The target is a Cupin 2 conserved barrel domain-containing protein.

Target sequence: MKKYSLQKMTRGWFIGDFSPACLKTKAAEAGVKLYKKGDYEEAHFHKVATEVTAIISGKAKVNGRRYGAGDILVIEPGECADFLALEDVRTVVIKIPGAPNDKFIKEGPGNAEHCNPHGGKRKPLPRRRL

Starting nanobody, numbered sequentially along the chain: EVQLAESGGGLVEPGGSLRLSCAASGRSFRIYDMGWGRQAPGKQRELVATITSNGYTNYVDSVKGRFTISRDNAKNTVYLQMNSLKPEDTAVYYCNAARIGSSPSDKSSWGQGTQVTVSS

Structure prediction before any mutation:
Amino acid sequence: MKKYSLQKMTRGWFIGDFSPACLKTKAAEAGVKLYKKGDYEEAHFHKVATEVTAIISGKAKVNGRRYGAGDILVIEPGECADFLALEDVRTVVIKIPGAPNDKFIKEGPGNAEHCNPHGGKRKPLPRRRL
Amino acid sequence: EVQLAESGGGLVEPGGSLRLSCAASGRSFRIYDMGWGRQAPGKQRELVATITSNGYTNYVDSVKGRFTISRDNAKNTVYLQMNSLKPEDTAVYYCNAARIGSSPSDKSSWGQGTQVTVSS
Repeated sequence: MKKYSLQKMTRGWFIGDFSPACLKTKAAEAGVKLYKKGDYEEAHFHKVATEVTAIISGKAKVNGRRYGAGDILVIEPGECADFLALEDVRTVVIKIPGAPNDKFIKEGPGNAEHCNPHGGKRKPLPRRRL
Repeated sequence: EVQLAESGGGLVEPGGSLRLSCAASGRSFRIYDMGWGRQAPGKQRELVATITSNGYTNYVDSVKGRFTISRDNAKNTVYLQMNSLKPEDTAVYYCNAARIGSSPSDKSSWGQGTQVTVSS
């Protein structure tokens, strides 16, 4: 049995195809995210990976809805999500599979069609002429 | 997106010191973990020091005890204090910014670089 320190991991990510890692693999990425009250992770999506985020402590707003400790969010490829910490928040996050360069911010070229960061009002329309 | 501007590079003798600065603009500095990478001629760029948005630091072994990363969130600036400089520290030094929550496999932002030359 080997011991590691979460504080020594890059942004809390401890499994994946990167260094340092407790287990180097392309099958998944796993991490613990620590947020301070008011921290905001912009609306983003993954093209390949399914993200599973479990809220361990604190309260957050995701796509305009409130979640707290014990809630688990499954975010499918192409699905857009933001994250606002309403208090100090800890999460466990898993992405399956591990995919390099798979995080896309709404504001990037060609990405705006995937997201509405104000949560739930309406999904971006498919390509159509208006 | 964040824009990064490095300064403070130069020519210094072995055993000398330099302090690098990186000014961040365009987006809120608080949403980024910051770092310094370097690229020596003919080598790949490597991160040598990182500092999280919450102030936790990490260093590669080759600079540990000699380099200190710090950040000033009020000024949107990250610093690298480099002491006991060696010729092998000669490189272009780049500021790095990664969004809160990003994995190490996600893209990050790099500055234009500042040259550090350590020679006798």

All structures and binding outcomes here are computed rather than measured.

## Round 1: R30S, I100G, G101Q

How does the R30S, I100G, G101Q variant bind compared with the starting design? It is predicted to bind more weakly, so the start stays.

In CDR1, R30S removes a salt bridge to target D39. In CDR3, I100G gives up packing against target Y35 and D39, while Q101 gains contacts with target W13, L34, Y35 and E41. The losses may outweigh the gains, but no substitution is isolated.

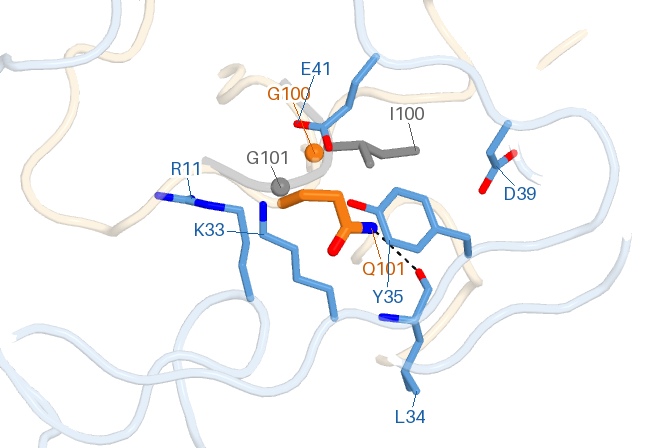
G101Q and I100G near target K33, Y35, D39 and E41, with old side chains gray, new ones orange and target residues blue. Here and below, any dashes link polar atoms that lie close in one sampled model; some don't hold up in repeat predictions, and the text doesn't count them.

## Round 2: R30S, S105T, K107S

What do R30S, S105T and K107S do to the bound state? Its predicted stability is about the same, and the start stays.

The bridge to target D39 disappears again, suggesting it is dispensable. Binder T105 keeps serine's hydrogen bonds to target E29 and N101 and adds packing against P100. Binder position 107 only grazes the target either way.

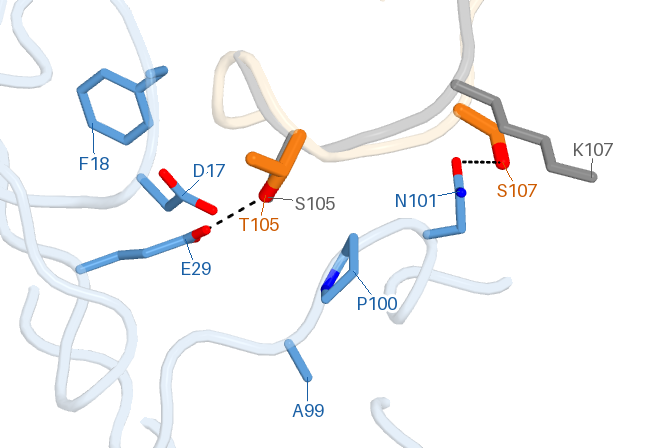
S105T and K107S near target E29, P100 and N101.

## Round 3: N54H

Does N54H make the nanobody less effective at binding? No, it is predicted to be more effective, and becomes the best design so far.

In CDR2, asparagine rests against target K36. Histidine keeps that contact and also packs against and hydrogen-bonds to target D39, so its polar ring plausibly suits this acidic neighbour. Elsewhere, binder D61 gains a salt bridge to target K8.

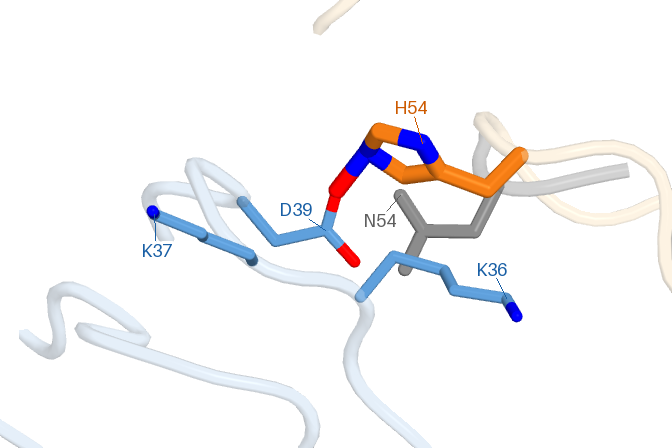
N54H near target K36, K37 and D39, with the old binder laid onto the new pose.

## Round 4: G101R, S103V, S105L

How does binding with G101R, S103V and S105L compare with the best design so far? It is predicted to be far weaker, and the substitutions are dropped.

Binder R101 forms salt bridges with target E41 and E51, but loses glycine's backbone hydrogen bond to K33. Valine and leucine lack the hydroxyls through which both serines bond to target E29. Leaving that carboxylate without these partners is a likely cost.

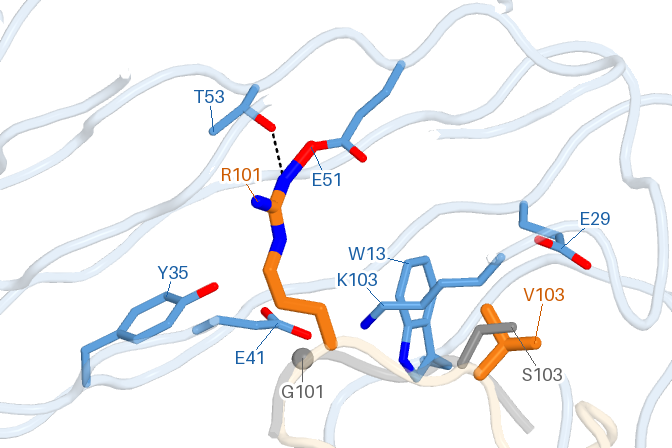
G101R and S103V near target W13, E29, E41 and E51.

## Round 5: S103N

How would you characterise the impact of S103N on the bound state? The modelled complex is greatly destabilised, so serine stays.

Asparagine retains the contacts with target R11, W13 and E29, but binder I100 and S102 lose their hydrogen bonds to target K103. The loop may depend on serine's exact fit, though the contacts do not fully explain so large a drop.

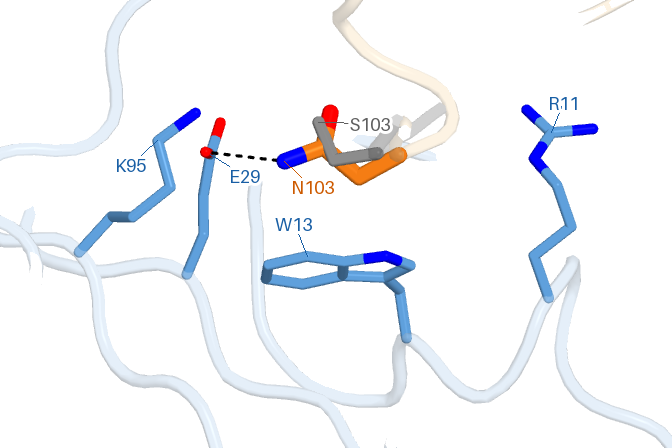
S103N near target R11, W13, E29 and K95.

## Round 6: D33G, D106K, K107Y

Do D33G, D106K and K107Y render the binder less effective? Yes, far less by prediction, and none is kept.

Beforehand, binder D33 lies against target R11, binder D106 forms a salt bridge with target K95, and binder K107 has a backbone hydrogen bond to target N101. The variant cannot be placed reliably, so repulsion between the new lysine and target K95 is only a possibility.

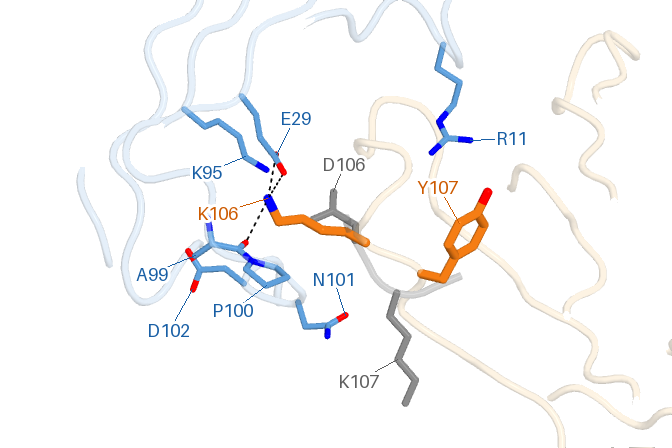
D106K and K107Y near target E29, K95 and N101.

## Round 7: S53G, S105P, D106S

How does the S53G, S105P, D106S variant bind relative to the best design so far? It is expected to bind far more weakly and is set aside.

Its position on the target is uncertain. Chemically, proline lacks the hydroxyl and backbone NH of binder S105, which bonds to target E29 and N101. D106S removes the charge that pairs with target K95. Either loss could matter.

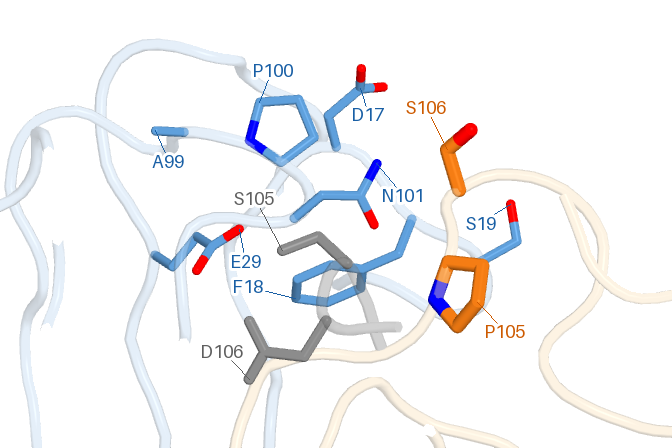
S105P and D106S near target F18, E29 and N101.

## Round 8: H54E, I100G, S103G

What happens to the bound state with H54E, I100G and S103G? It is predicted to be greatly destabilised, so all three are discarded.

The nanobody shifts on the target. Its E54 loses histidine's hold on target K36 and D39, its G100 barely reaches target E41, and its G103 gives up target W13 and E29. Two added glycines may also make CDR3 too flexible.

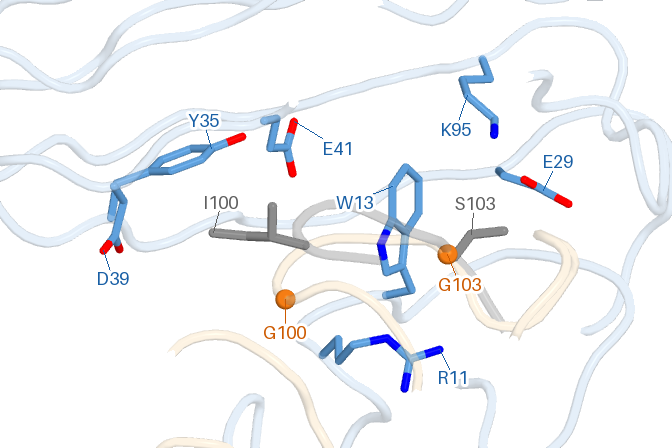
S103G and I100G near target R11, W13, E29 and E41.

## Round 9: H54D

Is the binder less effective with H54D? Yes, predicted binding is weaker, and histidine stays.

Aspartate only brushes target K36 and loses the packing and hydrogen bond with target D39. Two carboxylates tend to repel, which would also explain why glutamate loses contact here in round 8.

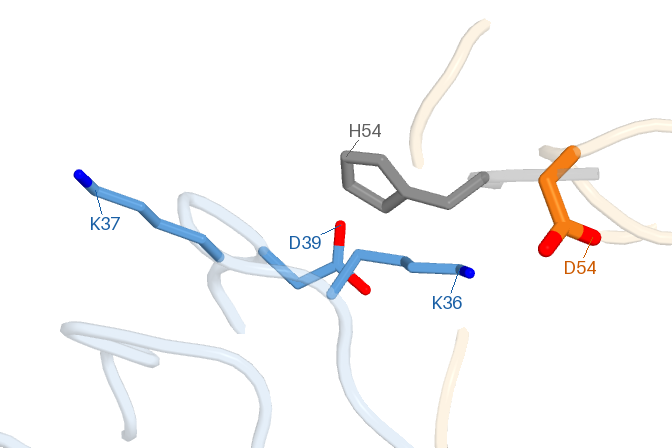
H54D near target K36, K37 and D39.

## Round 10: R99A, I100V, S102P

How does the R99A, I100V, S102P variant compare with the best design so far? Its computed binding is far weaker, and it is dropped.

No dependable arrangement emerges, leaving only the old contacts as clues. Binder R99 pairs with target E42, and binder I100 packs against target E41. Binder S102 makes backbone hydrogen bonds to target R11 and W13 and also bonds to target K103, a network that proline could disrupt.

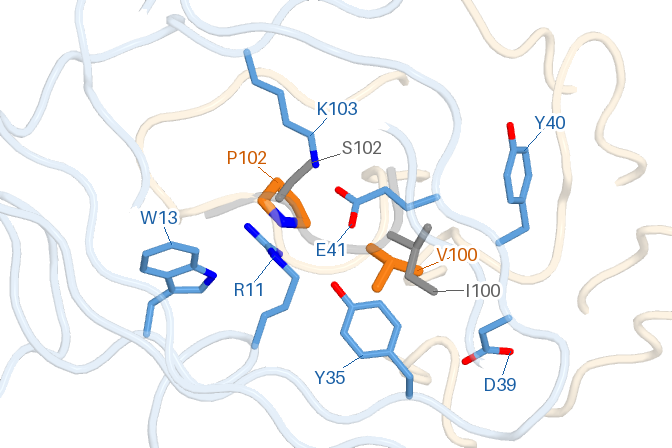
I100V and S102P near target R11, W13, E41 and K103.

## Round 11: S105T

How does S105T alone affect the bound state? The modelled stability is essentially unaltered, so serine is retained.

Threonine preserves the hydrogen bond to target E29 and the backbone pairing with target N101. It adds packing against target E29 and P100 without evident benefit, suggesting that the hydroxyl matters more than the extra methyl group.

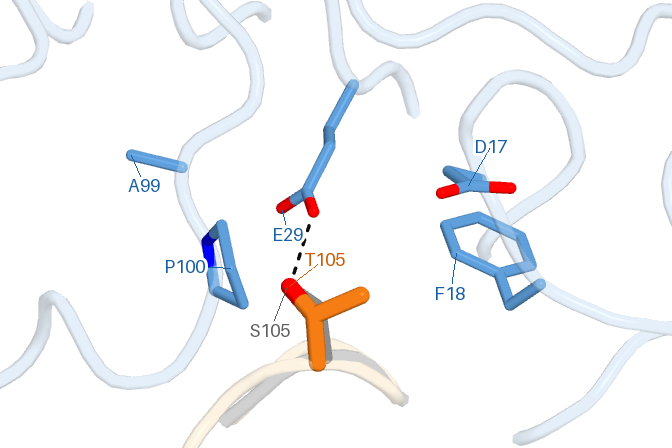
S105T near target F18, E29 and P100.

## Round 12: S53N, R99P, K107P

Do S53N, R99P and K107P make binding less effective? No, it is predicted to be more effective, and all three are carried forward.

Binder N53 hydrogen-bonds to target D39, which serine hardly reaches. Binder P99 gives up the salt bridge to target E42 but still rests on I105. Binder P107 trades a backbone hydrogen bond for packing against target N101 and K103. The prolines may stiffen CDR3 usefully, but their effect cannot be separated from asparagine's.

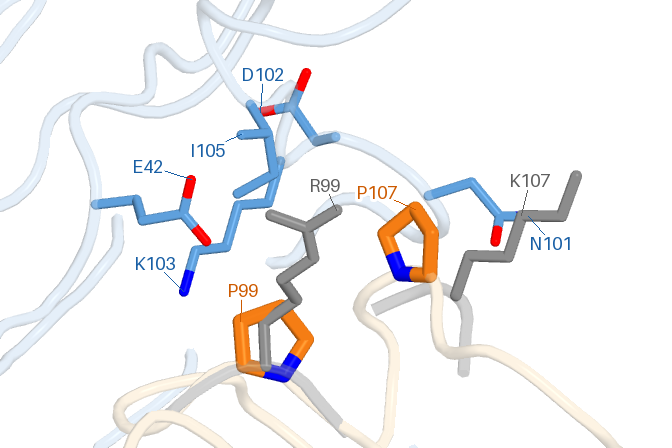
R99P and K107P near target E42, N101, K103 and I105.

## Round 13: S28D, I31F, T52S

How does the S28D, I31F, T52S variant bind compared with the best design so far? It is predicted to bind more tightly and takes its place.

Binder I31 lies against target E42, whereas F31 packs against target D39 and Y40, a surface that may suit a flat ring. Binder positions 28 and 52 make no lasting contact before or after. Binder R27 and D33 gain salt bridges to target E107 and R11 respectively, so some benefit may be indirect.

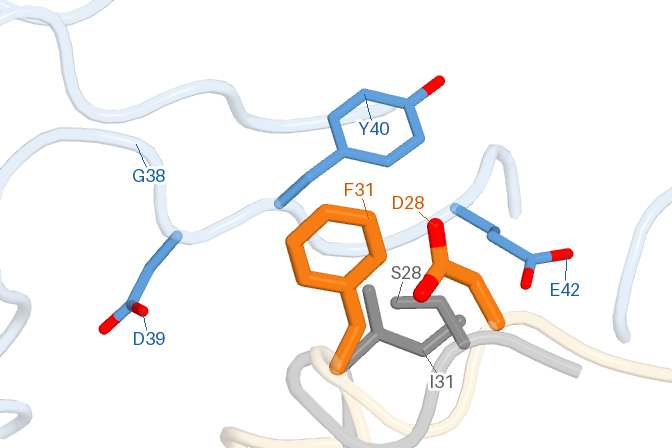
I31F and S28D near target D39, Y40 and E42.

## Round 14: G101M, S102T, S103K

What is the impact of G101M, S102T and S103K on the bound state? It is predicted to be destabilised, so none is adopted.

The new lysine forms a salt bridge with target E29 but sits near the positive target K95. Meanwhile, binder S105 and D106 lose their bonds to those two residues. Binder M101 and T102 also lose backbone hydrogen bonds, to target K33 and W13 respectively. The new charge pair apparently cannot replace this network.

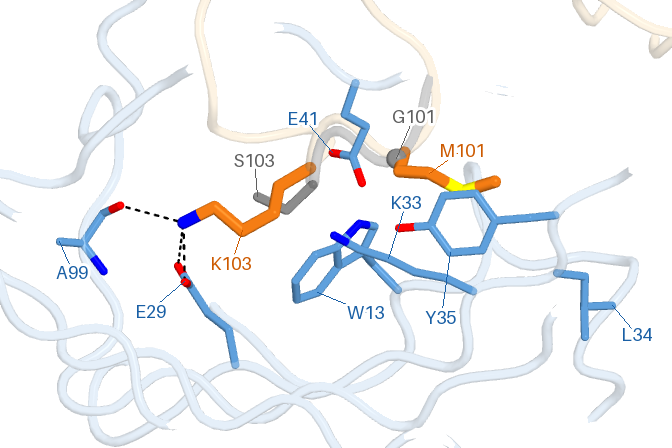
G101M and S103K near target W13, E29, K33 and Y35.

## Round 15: Y56W, I100F, S105T

Do Y56W, I100F and S105T leave the binder less effective? Yes, computed binding is weaker, and the variant is not kept.

Binder W56 gains packing against target L34 and K36, while binder position 100 moves from target D39 and Y40 to Y35 and E41. Both salt bridges gained in round 13 disappear. Since S105T alone changes little, the larger aromatics are the likelier cause.

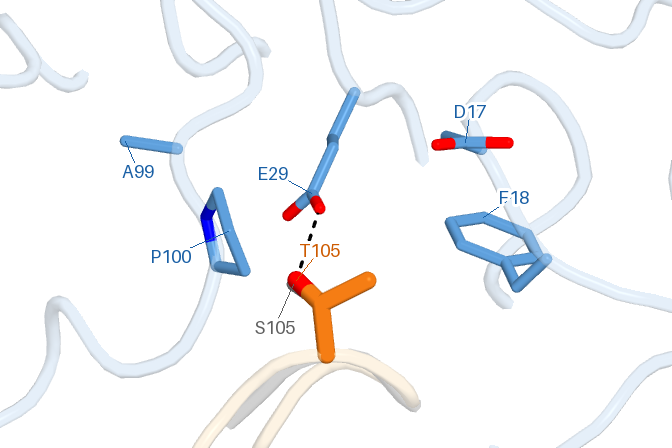
S105T near target D17, F18, E29 and P100.

## The resulting design

The best design overall carries S28D, I31F, T52S, S53N, N54H, R99P and K107P. It is predicted to bind far better than the start, with a confidently modelled interface.

Final sequence: EVQLAESGGGLVEPGGSLRLSCAASGRDFRFYDMGWGRQAPGKQRELVATISNHGYTNYVDSVKGRFTISRDNAKNTVYLQMNSLKPEDTAVYYCNAAPIGSSPSDPSSWGQGTQVTVSS

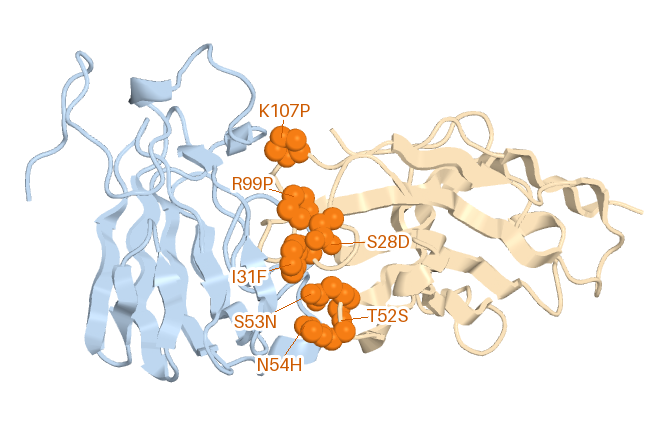
The final complex, with the target pale blue, the binder pale orange and side chains that differ from the start as orange spheres.

What does this target want from a binder? The predictions favor keeping CDR3 positions 100 to 106. Binder I100 and P104 supply nonpolar packing, while G101 and S102 supply backbone hydrogen bonds. Serine at 103 and serine or threonine at 105 offer hydroxyls to target E29, and aspartate at 106 pairs with target K95.

Around that core, they favor hydrogen-bond donors at binder positions 53 and 54 facing target D39, with the clearest evidence for H54. An aromatic at 31 and prolines at 99 and 107 are favored within their combinations, and binder R27 and D33 provide complementary charges. The predictions argue against an acid at 54, replacing serine at 103, or trading the central loop's hydrogen bonds for bulk or new charges.